# Side-chain changes in a nanobody against the toxin Doc

The target is Doc, a toxin from a bacterium of the Terrabacteria group. The site is a loop and the helices around it, together with a short acidic and hydrophobic stretch near the end of the chain.

Target sequence: MIYLTLDELVHVAERTLGGKVEVRDYGLLEAAVARPRASVFGGDAYPDLKAKTAALLHSLARNHALVDGNKRLALAATIAFLGVNGRRLTFSNDEAYDFIIAVATGDLDDVAAIAARIRDSIEPR

Starting nanobody: EVQLVESGGGLVQPGGSLRLSCAASGFTFSLYAMAWYRQAPGKGRELVAGITDDGITYYADSVKGRFTISRDNAKNTLYLQMNSLRPEDTAVYYCAAAKYQLDSSGSWRVYWGQGTLVTVSS

Modelled complex:
């Protein structure tokens, strides 16, 4: 398992948003990038790639770490995290957009449900 | 308001079995990791078993193979099946629920029930 660092997440944001990254709270970026490693009640909260990716996506789409571009960062970071772990999304552009909107609006709020959707939409690179 | 209400405790002989239940209300149960803790007289609370919102389970070494944690999201209920009970299992058992907070600390908010007493005695 290869995890993104905070610096790598910020780099993803800069590439995604064309250098116009305005961070409202760096602590929220740090919390999001750390979440895939989180423990709860003495065990790994997110035991596999799909759950770890879902946790990262959920935090980035919902915690408002940037002034603008949170949804774009959430998608780009998801792609980057899957990519460093040898997977890619199989979504069309329209499917990816609808998925990110559903997470950001809370229509998909359950990390387990987000993970199931990711499981069905990834393949080896 | 968040409520966790444990039931099923009681007096049982060594080697016996009990099933604890924790009825949850006031929150979206499926979004929470859940656990059983216990506290023996004069001791601190210790983790007995945990279960993620995705159903992955963990156990303290002292209860592995004897206790089974499970959840029924449709009934908003957490369970602990306790088999092969020993006198050292005597404690007040507490239900706990945790939700990840999307704040800058990345912390978990933990809610606790009032407890149910389990006594294992000849």
């Amino acid at each position: 398992m290869i995890y993104l660092t905070l610096d790598e997440l910020v780099h993803v944001a800069e590439r995604t948003l064309g250098g116009k990254v305005e961070v409202r709270d760096y602590g929220l970026l740090e919390a999001a990038v750390a979440r895939p490693r989180a423990s709860v009640f003495g065990g790994d909260a997110y035991p596999d790639l799909k759950a770890k990716t879902a946790a990262l996506l959920h935090s980035l789409a919902r915690n408002h770490a940037l002034v603008d571009g949170n949804k774009r960062l959430a998608l780009a970071a998801t792609i980057a995290f899957l990519g460093v772990n040898g997977r890619r999304l199989t979504f069309s552009n329209d499917e990816a957009y609808d998925f990110i909107i559903a997470v950001a609006t809370g229509d998909l709020d359950d990390v387990a449900a987000i993970a199931a959707r990711i499981r069905d939409s990834i393949e080896p690179r | 308001e968040v409520q966790l209400v444990e039931s099923g405790g009681g007096l049982v002989q060594p080697g016996g079995s009990l099933r604890l239940s924790c009825a949850a209300s006031g929150f979206t149960f499926s979004l929470y990791a859940m656990a059983w803790y216990r506290q023996a007289p004069g001791k601190g609370r210790e983790l007995v078993a945990g279960i993620t919102d995705d159903g992955i389970t963990y156990y303290a070494d002292s209860v592995k193979g004897r206790f089974t944690i499970s959840r029924d999201n449709a009934k908003n209920t957490l369970y602990l099946q306790m088999n092969s009970l020993r006198p050292e299992d005597t404690a007040v058992y507490y239900c706990a629920a945790a939700k990840y907070q999307l704040d800058s600390s990345g912390s978990w908010r933990v809610y606790w029930g009032q407890g149910t007493l389990v006594t294992v005695s000849s």

Both chains are numbered sequentially, without an antibody numbering scheme. Every structure and outcome here is a computed prediction, and none has been checked by experiment.

In the starting model, the target's loop presents F41 to the binder's A33, A35, Y37, L47, A96 and A98. The binder's CDR1 also meets target D110, its CDR2 lies along target G43, D44, P47 and A112, and its CDR3 reaches target R35, H58 and S59. Each trial makes one change to the running best and is judged against it.

Trial 1. T to Y at position 52, in CDR2, comes out far behind in the prediction. The threonine only grazes target D44 and A45, and the tyrosine variant cannot be placed reliably on the target. There may be no room for an aromatic ring so close to the loop.

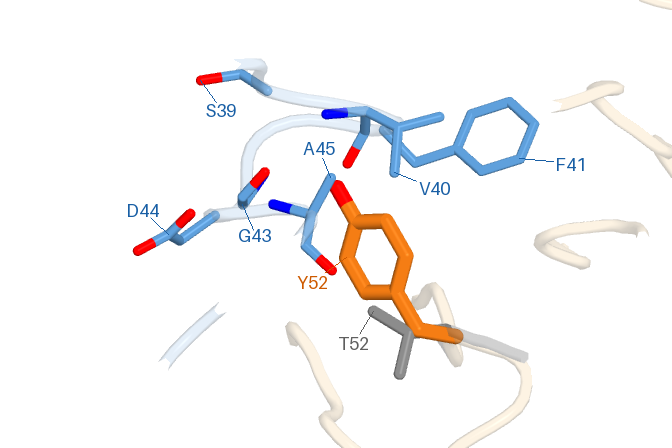
T to Y at position 52, overlaid on the earlier pose, with the old side chain in gray, the new one in orange and target residues including D44 and A45 in blue. The close-ups each come from a single predicted structure, whose polar contacts are dashed; the text follows the consensus of the predictions, so the two can differ.

Trial 2. L to H at position 31, in CDR1, underperforms badly in silico. Both side chains rest against target D110. Histidine might seem a natural partner for an aspartate, but it gains no polar bond in the model, and the contacts do not explain the drop.

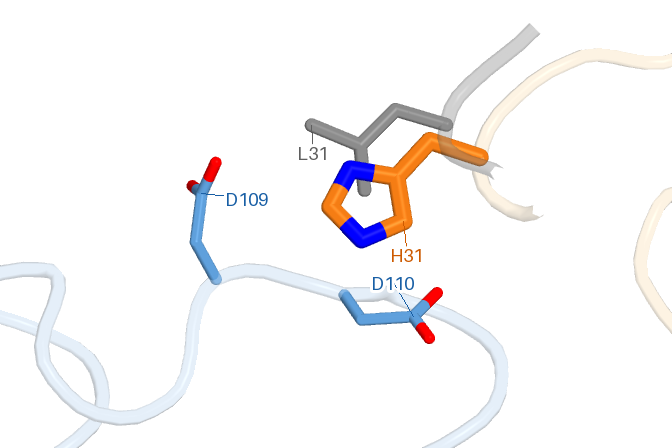
L to H at position 31, beside target D109 and D110.

Trial 3. L to T at position 31 falls well behind the running best in the prediction. The leucine lies against target D110, whereas the threonine variant has no dependable modelled position, which leaves the cause open.

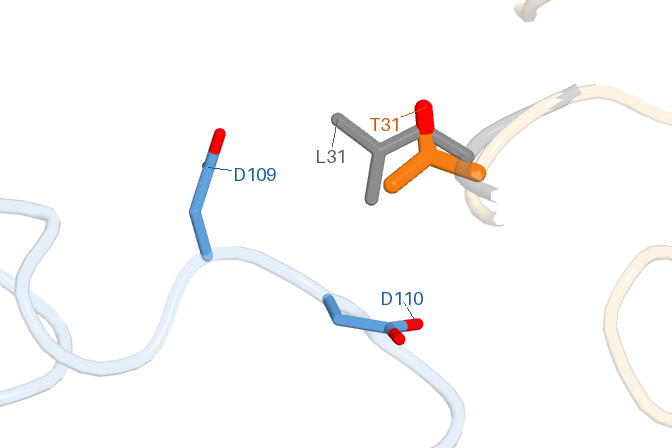
L to T at position 31, overlaid on the earlier pose near target D109 and D110.

Trial 4. I to T at position 56, in CDR2, comes out about level, so the isoleucine stays. Either residue sits against target P47. Trading a branched hydrocarbon for a smaller, partly polar side chain seems to matter little here.

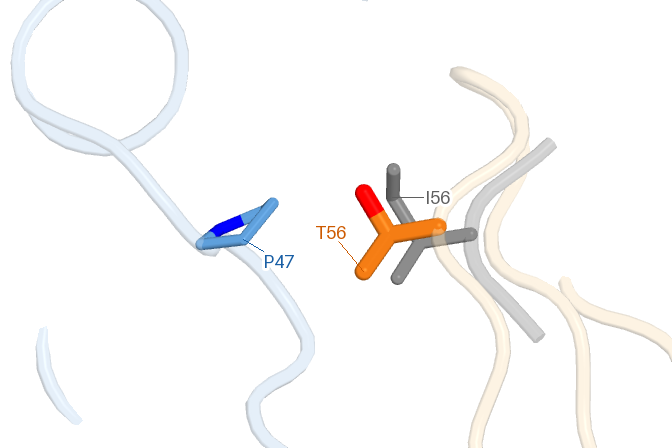
I to T at position 56, next to target P47.

Trial 5. With A to W at position 98, in CDR3, the design underperforms by a wide margin in silico. The alanine's methyl group lines the pocket around target F41, and the variant yields no trustworthy complex. The indole probably takes up space that the target's ring needs.

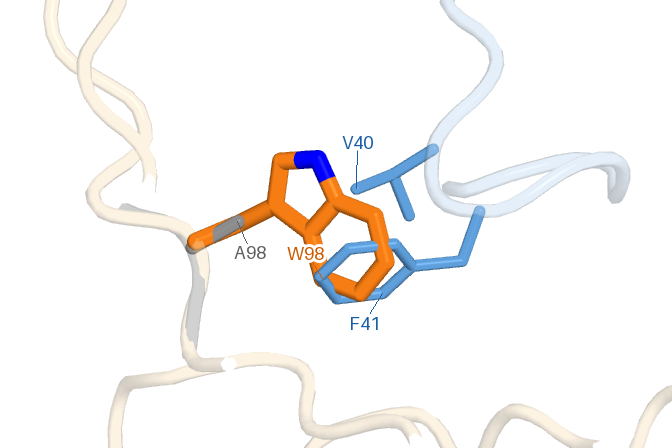
A to W at position 98, overlaid on the earlier pose with target V40 and F41.

Trial 6. I to L at position 56 lands far behind in the prediction. Leucine touches target P47 just as isoleucine does. The two are the same size and differ in where they branch, so shape may matter, but the contacts show no cause.

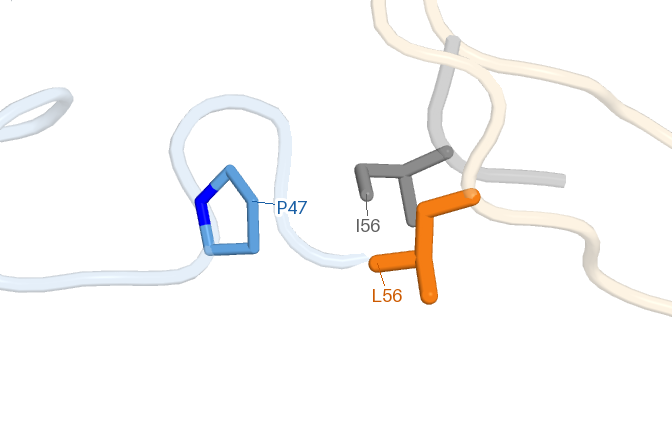
I to L at position 56, next to target P47.

Trial 7. A to Y at position 98 heavily underperforms in silico. Where the alanine fits against target F41, the tyrosine leaves the binder without a convincing placement. As with tryptophan, crowding of the pocket is the likely reason.

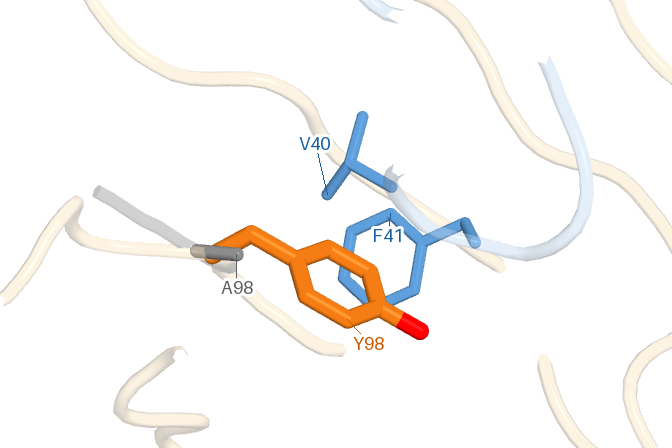
A to Y at position 98, overlaid on the earlier pose with target V40 and F41.

Trial 8. A to I at position 98 also comes out far behind in the prediction, again with no reliable model of the complex. Isoleucine is nonpolar and has no ring, which suggests that bulk itself is the problem beside target F41.

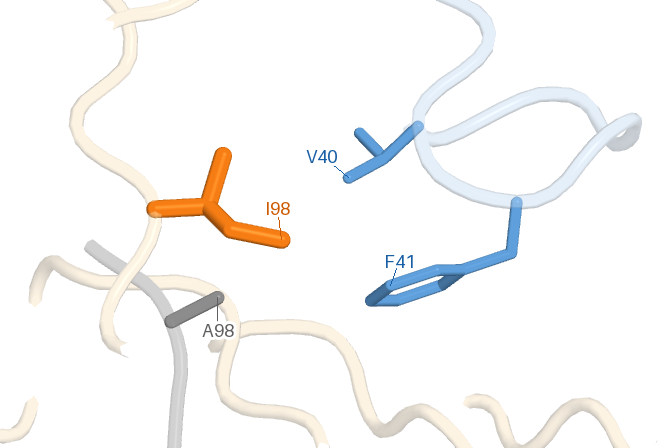
A to I at position 98, with target V40 and F41.

Trial 9. D to V at position 54, in CDR2, outperforms the starting design in silico and is carried forward. The aspartate touches target A112, while the valine touches both V111 and A112. The binder's neighbouring D53 also loses its close approach to the like charge of target D110. A nonpolar side chain plausibly suits this hydrophobic patch, and less negative charge may help near the target's aspartates.

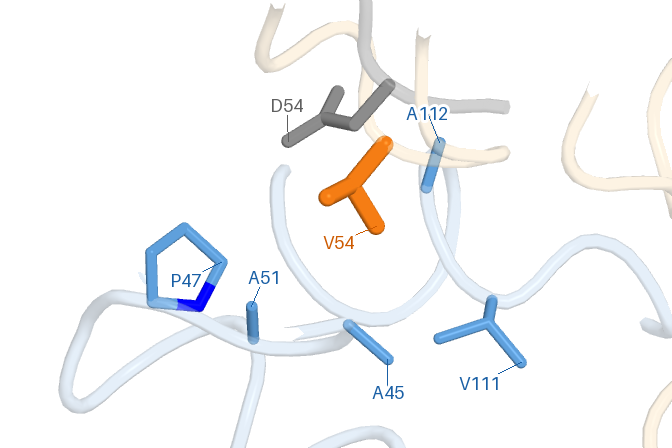
D to V at position 54, among target P47, A51, V111 and A112.

Trial 10. I to A at position 56 comes out ahead in the prediction and joins V54 in the running best. Alanine still reaches target P47. Nearby, the binder's Y58 gives up a contact with target F41 and a hydrogen bond to the V40 backbone. It settles against target D44 and bonds to that backbone, as it does in the starting model. The shorter side chain may let CDR2 sit more comfortably along the loop.

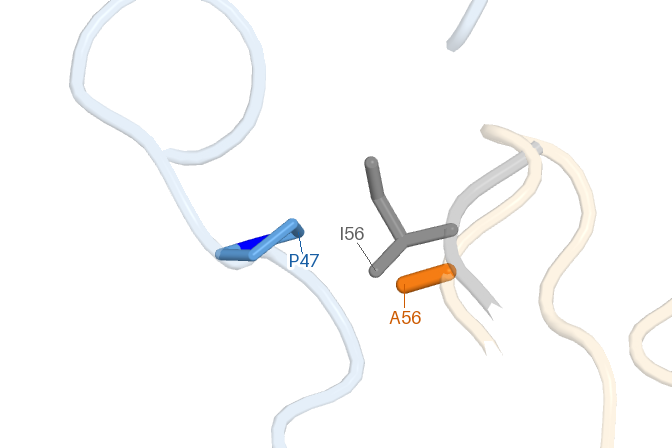
I to A at position 56, next to target P47.

Trial 11. W to I at position 108, in CDR3, underperforms in silico. The tryptophan hydrogen-bonds to the backbone of target S39 and covers V40 and A45. Isoleucine has no side-chain donor and only brushes S39 and V40. New contacts from binder Y100 to target A38 and from binder S104 to target L28 apparently do not make up the loss.

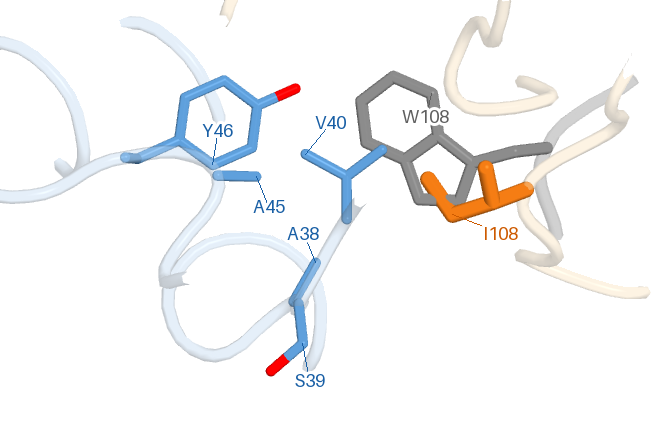
W to I at position 108, with target S39, V40 and A45.

Trial 12. L to T at position 31, now made alongside V54 and A56, comes out ahead in the prediction and is kept. In this background the leucine touches target D109 and D110, and the threonine only D110. A small polar residue may suit this acidic surface, but that cannot be the whole story, since the same change falls far behind in trial 3. Its value appears to depend on the CDR2 changes, though the trials do not show which one.

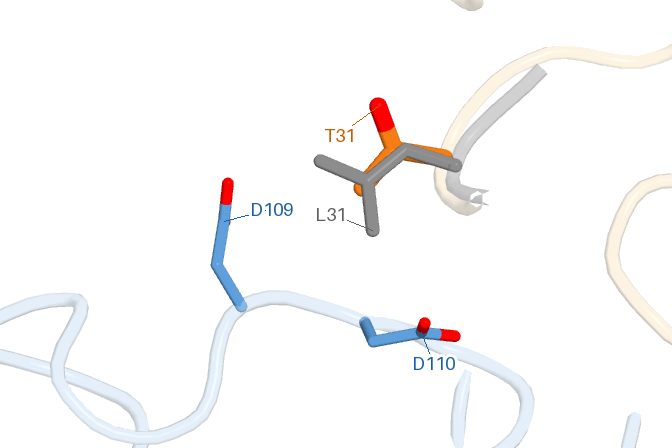
L to T at position 31, beside target D109 and D110.

Trial 13. A to V at position 56 puts the design far behind in the prediction. Contact with target P47 survives, so the contacts offer no explanation. Size alone is no guide either, because in the starting background threonine ties with isoleucine while leucine does much worse. The position seems sensitive to exact shape and to its surroundings.

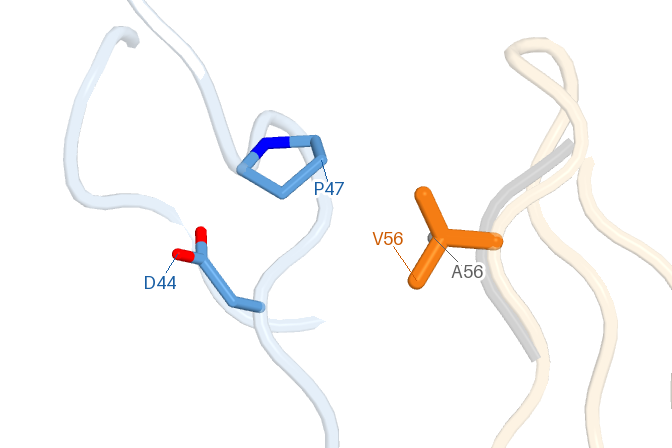
A to V at position 56, with target D44 and P47.

Trial 14. D to Y at position 53, in CDR2, underperforms the running best in silico. The aspartate only skims target Y46, V111 and A112. The tyrosine makes a fuller contact with Y46, but the binder's V54 leaves target A51 and V111 for P47. The new ring contact may cost more in its neighbour's packing than it returns.

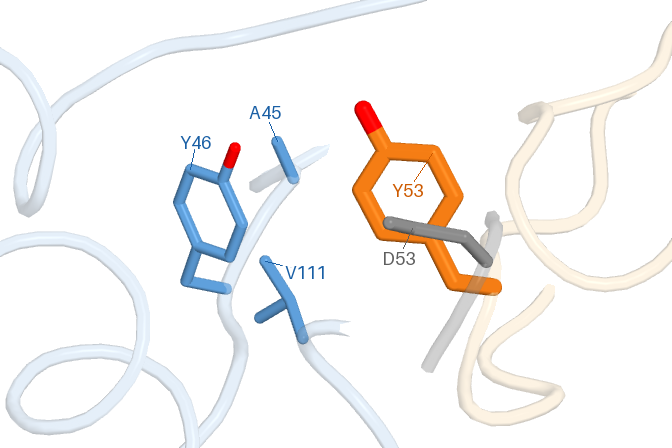
D to Y at position 53, with target A45, Y46 and V111.

Trial 15. Y to L at position 100, in CDR3, comes out behind in the prediction. Both residues lie against target R35, so the contacts alone do not separate them. A flat aromatic ring is often a good partner for arginine, which may be what leucine lacks.

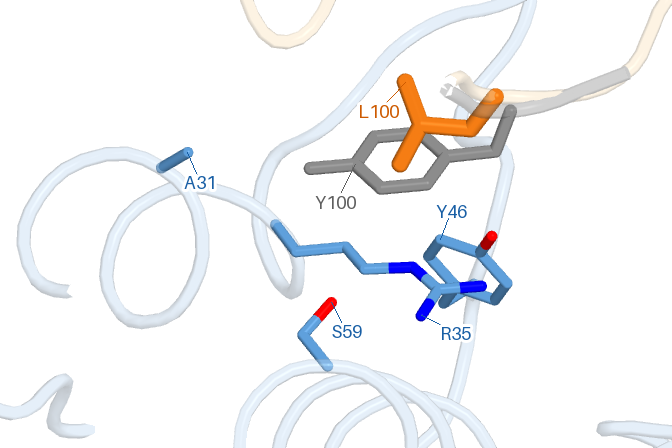
Y to L at position 100, with target A31, R35, Y46 and S59.

Trial 16. A to I at position 35, in CDR1, underperforms sharply in silico. The isoleucine still touches target F41, but the binder's A96 no longer does, suggesting that the larger side chain keeps the ring from seating fully. The drop comes despite new contacts from binder Y100 to target A38 and from binder S104 to target L28, and a hydrogen bond from Y100 to the backbone of target A31.

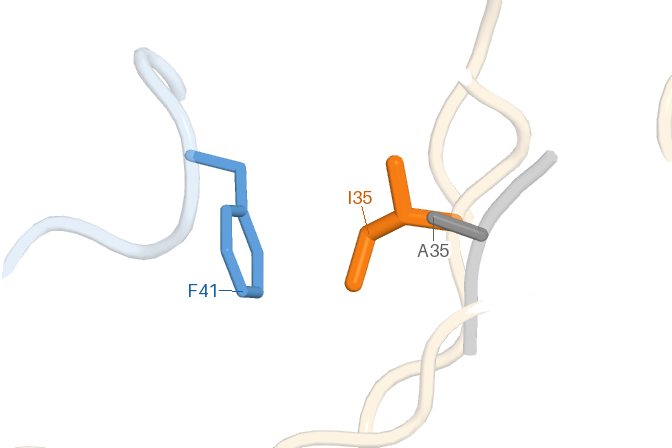
A to I at position 35, beside target F41.

Trial 17. Y to W at position 100 finishes roughly even in the prediction, and the tyrosine is retained. Tryptophan keeps the contact with target R35 and adds A38. Binder W108 also reaches A38 and binder V110 meets target F41, with no clear benefit. Together with trial 15, this suggests that either aromatic ring serves beside the arginine.

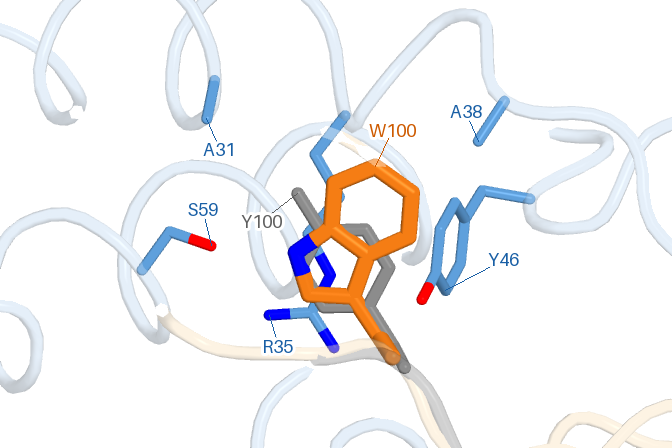
Y to W at position 100, with target residues including R35 and A38.

The best design overall carries L to T at position 31, D to V at position 54 and I to A at position 56. It comes out far ahead of the start in the prediction, and its interface is modelled with confidence.

Final sequence: EVQLVESGGGLVQPGGSLRLSCAASGFTFSTYAMAWYRQAPGKGRELVAGITDVGATYYADSVKGRFTISRDNAKNTLYLQMNSLRPEDTAVYYCAAAKYQLDSSGSWRVYWGQGTLVTVSS

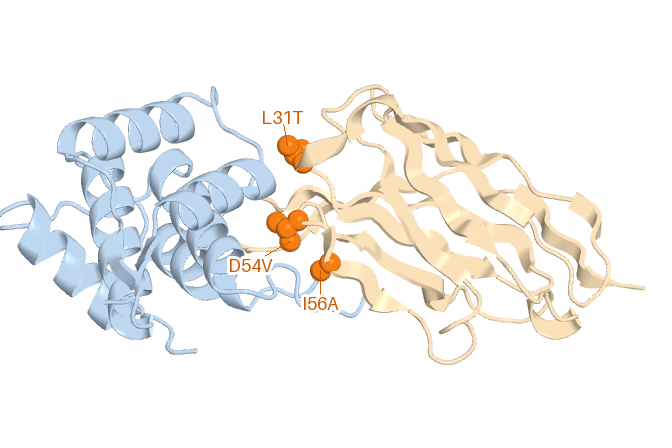
The whole final complex, with the target in pale blue, the binder in pale orange and the side chains that differ from the start as orange spheres.

The predictions favor a binder that leaves room for target F41, in a pocket lined by alanines at 33, 35, 96 and 98 and by framework Y37 and L47. Along the same target loop they favor tryptophan at 108, with its hydrogen bond to the S39 backbone, threonine at 52 and alanine at 56. Target R35 is best met by an aromatic residue at 100, and the patch formed by target A51, V111 and A112 by valine rather than aspartate at 54. With V54 and A56 in place, threonine at 31 is preferred beside target D110. The final model also has hydrogen bonds from binder S30 to target D110 and from binder Y58 to the D44 backbone, with binder L102 against target H58 and S59, though no trial tests these positions.

The predictions argue against added bulk at binder positions 35, 52 and 98, tyrosine at 53, histidine at 31, and leucine or valine at 56. They favor preserving the fit around the target's loop over collecting extra contacts, and judging each change in the background where it will be used.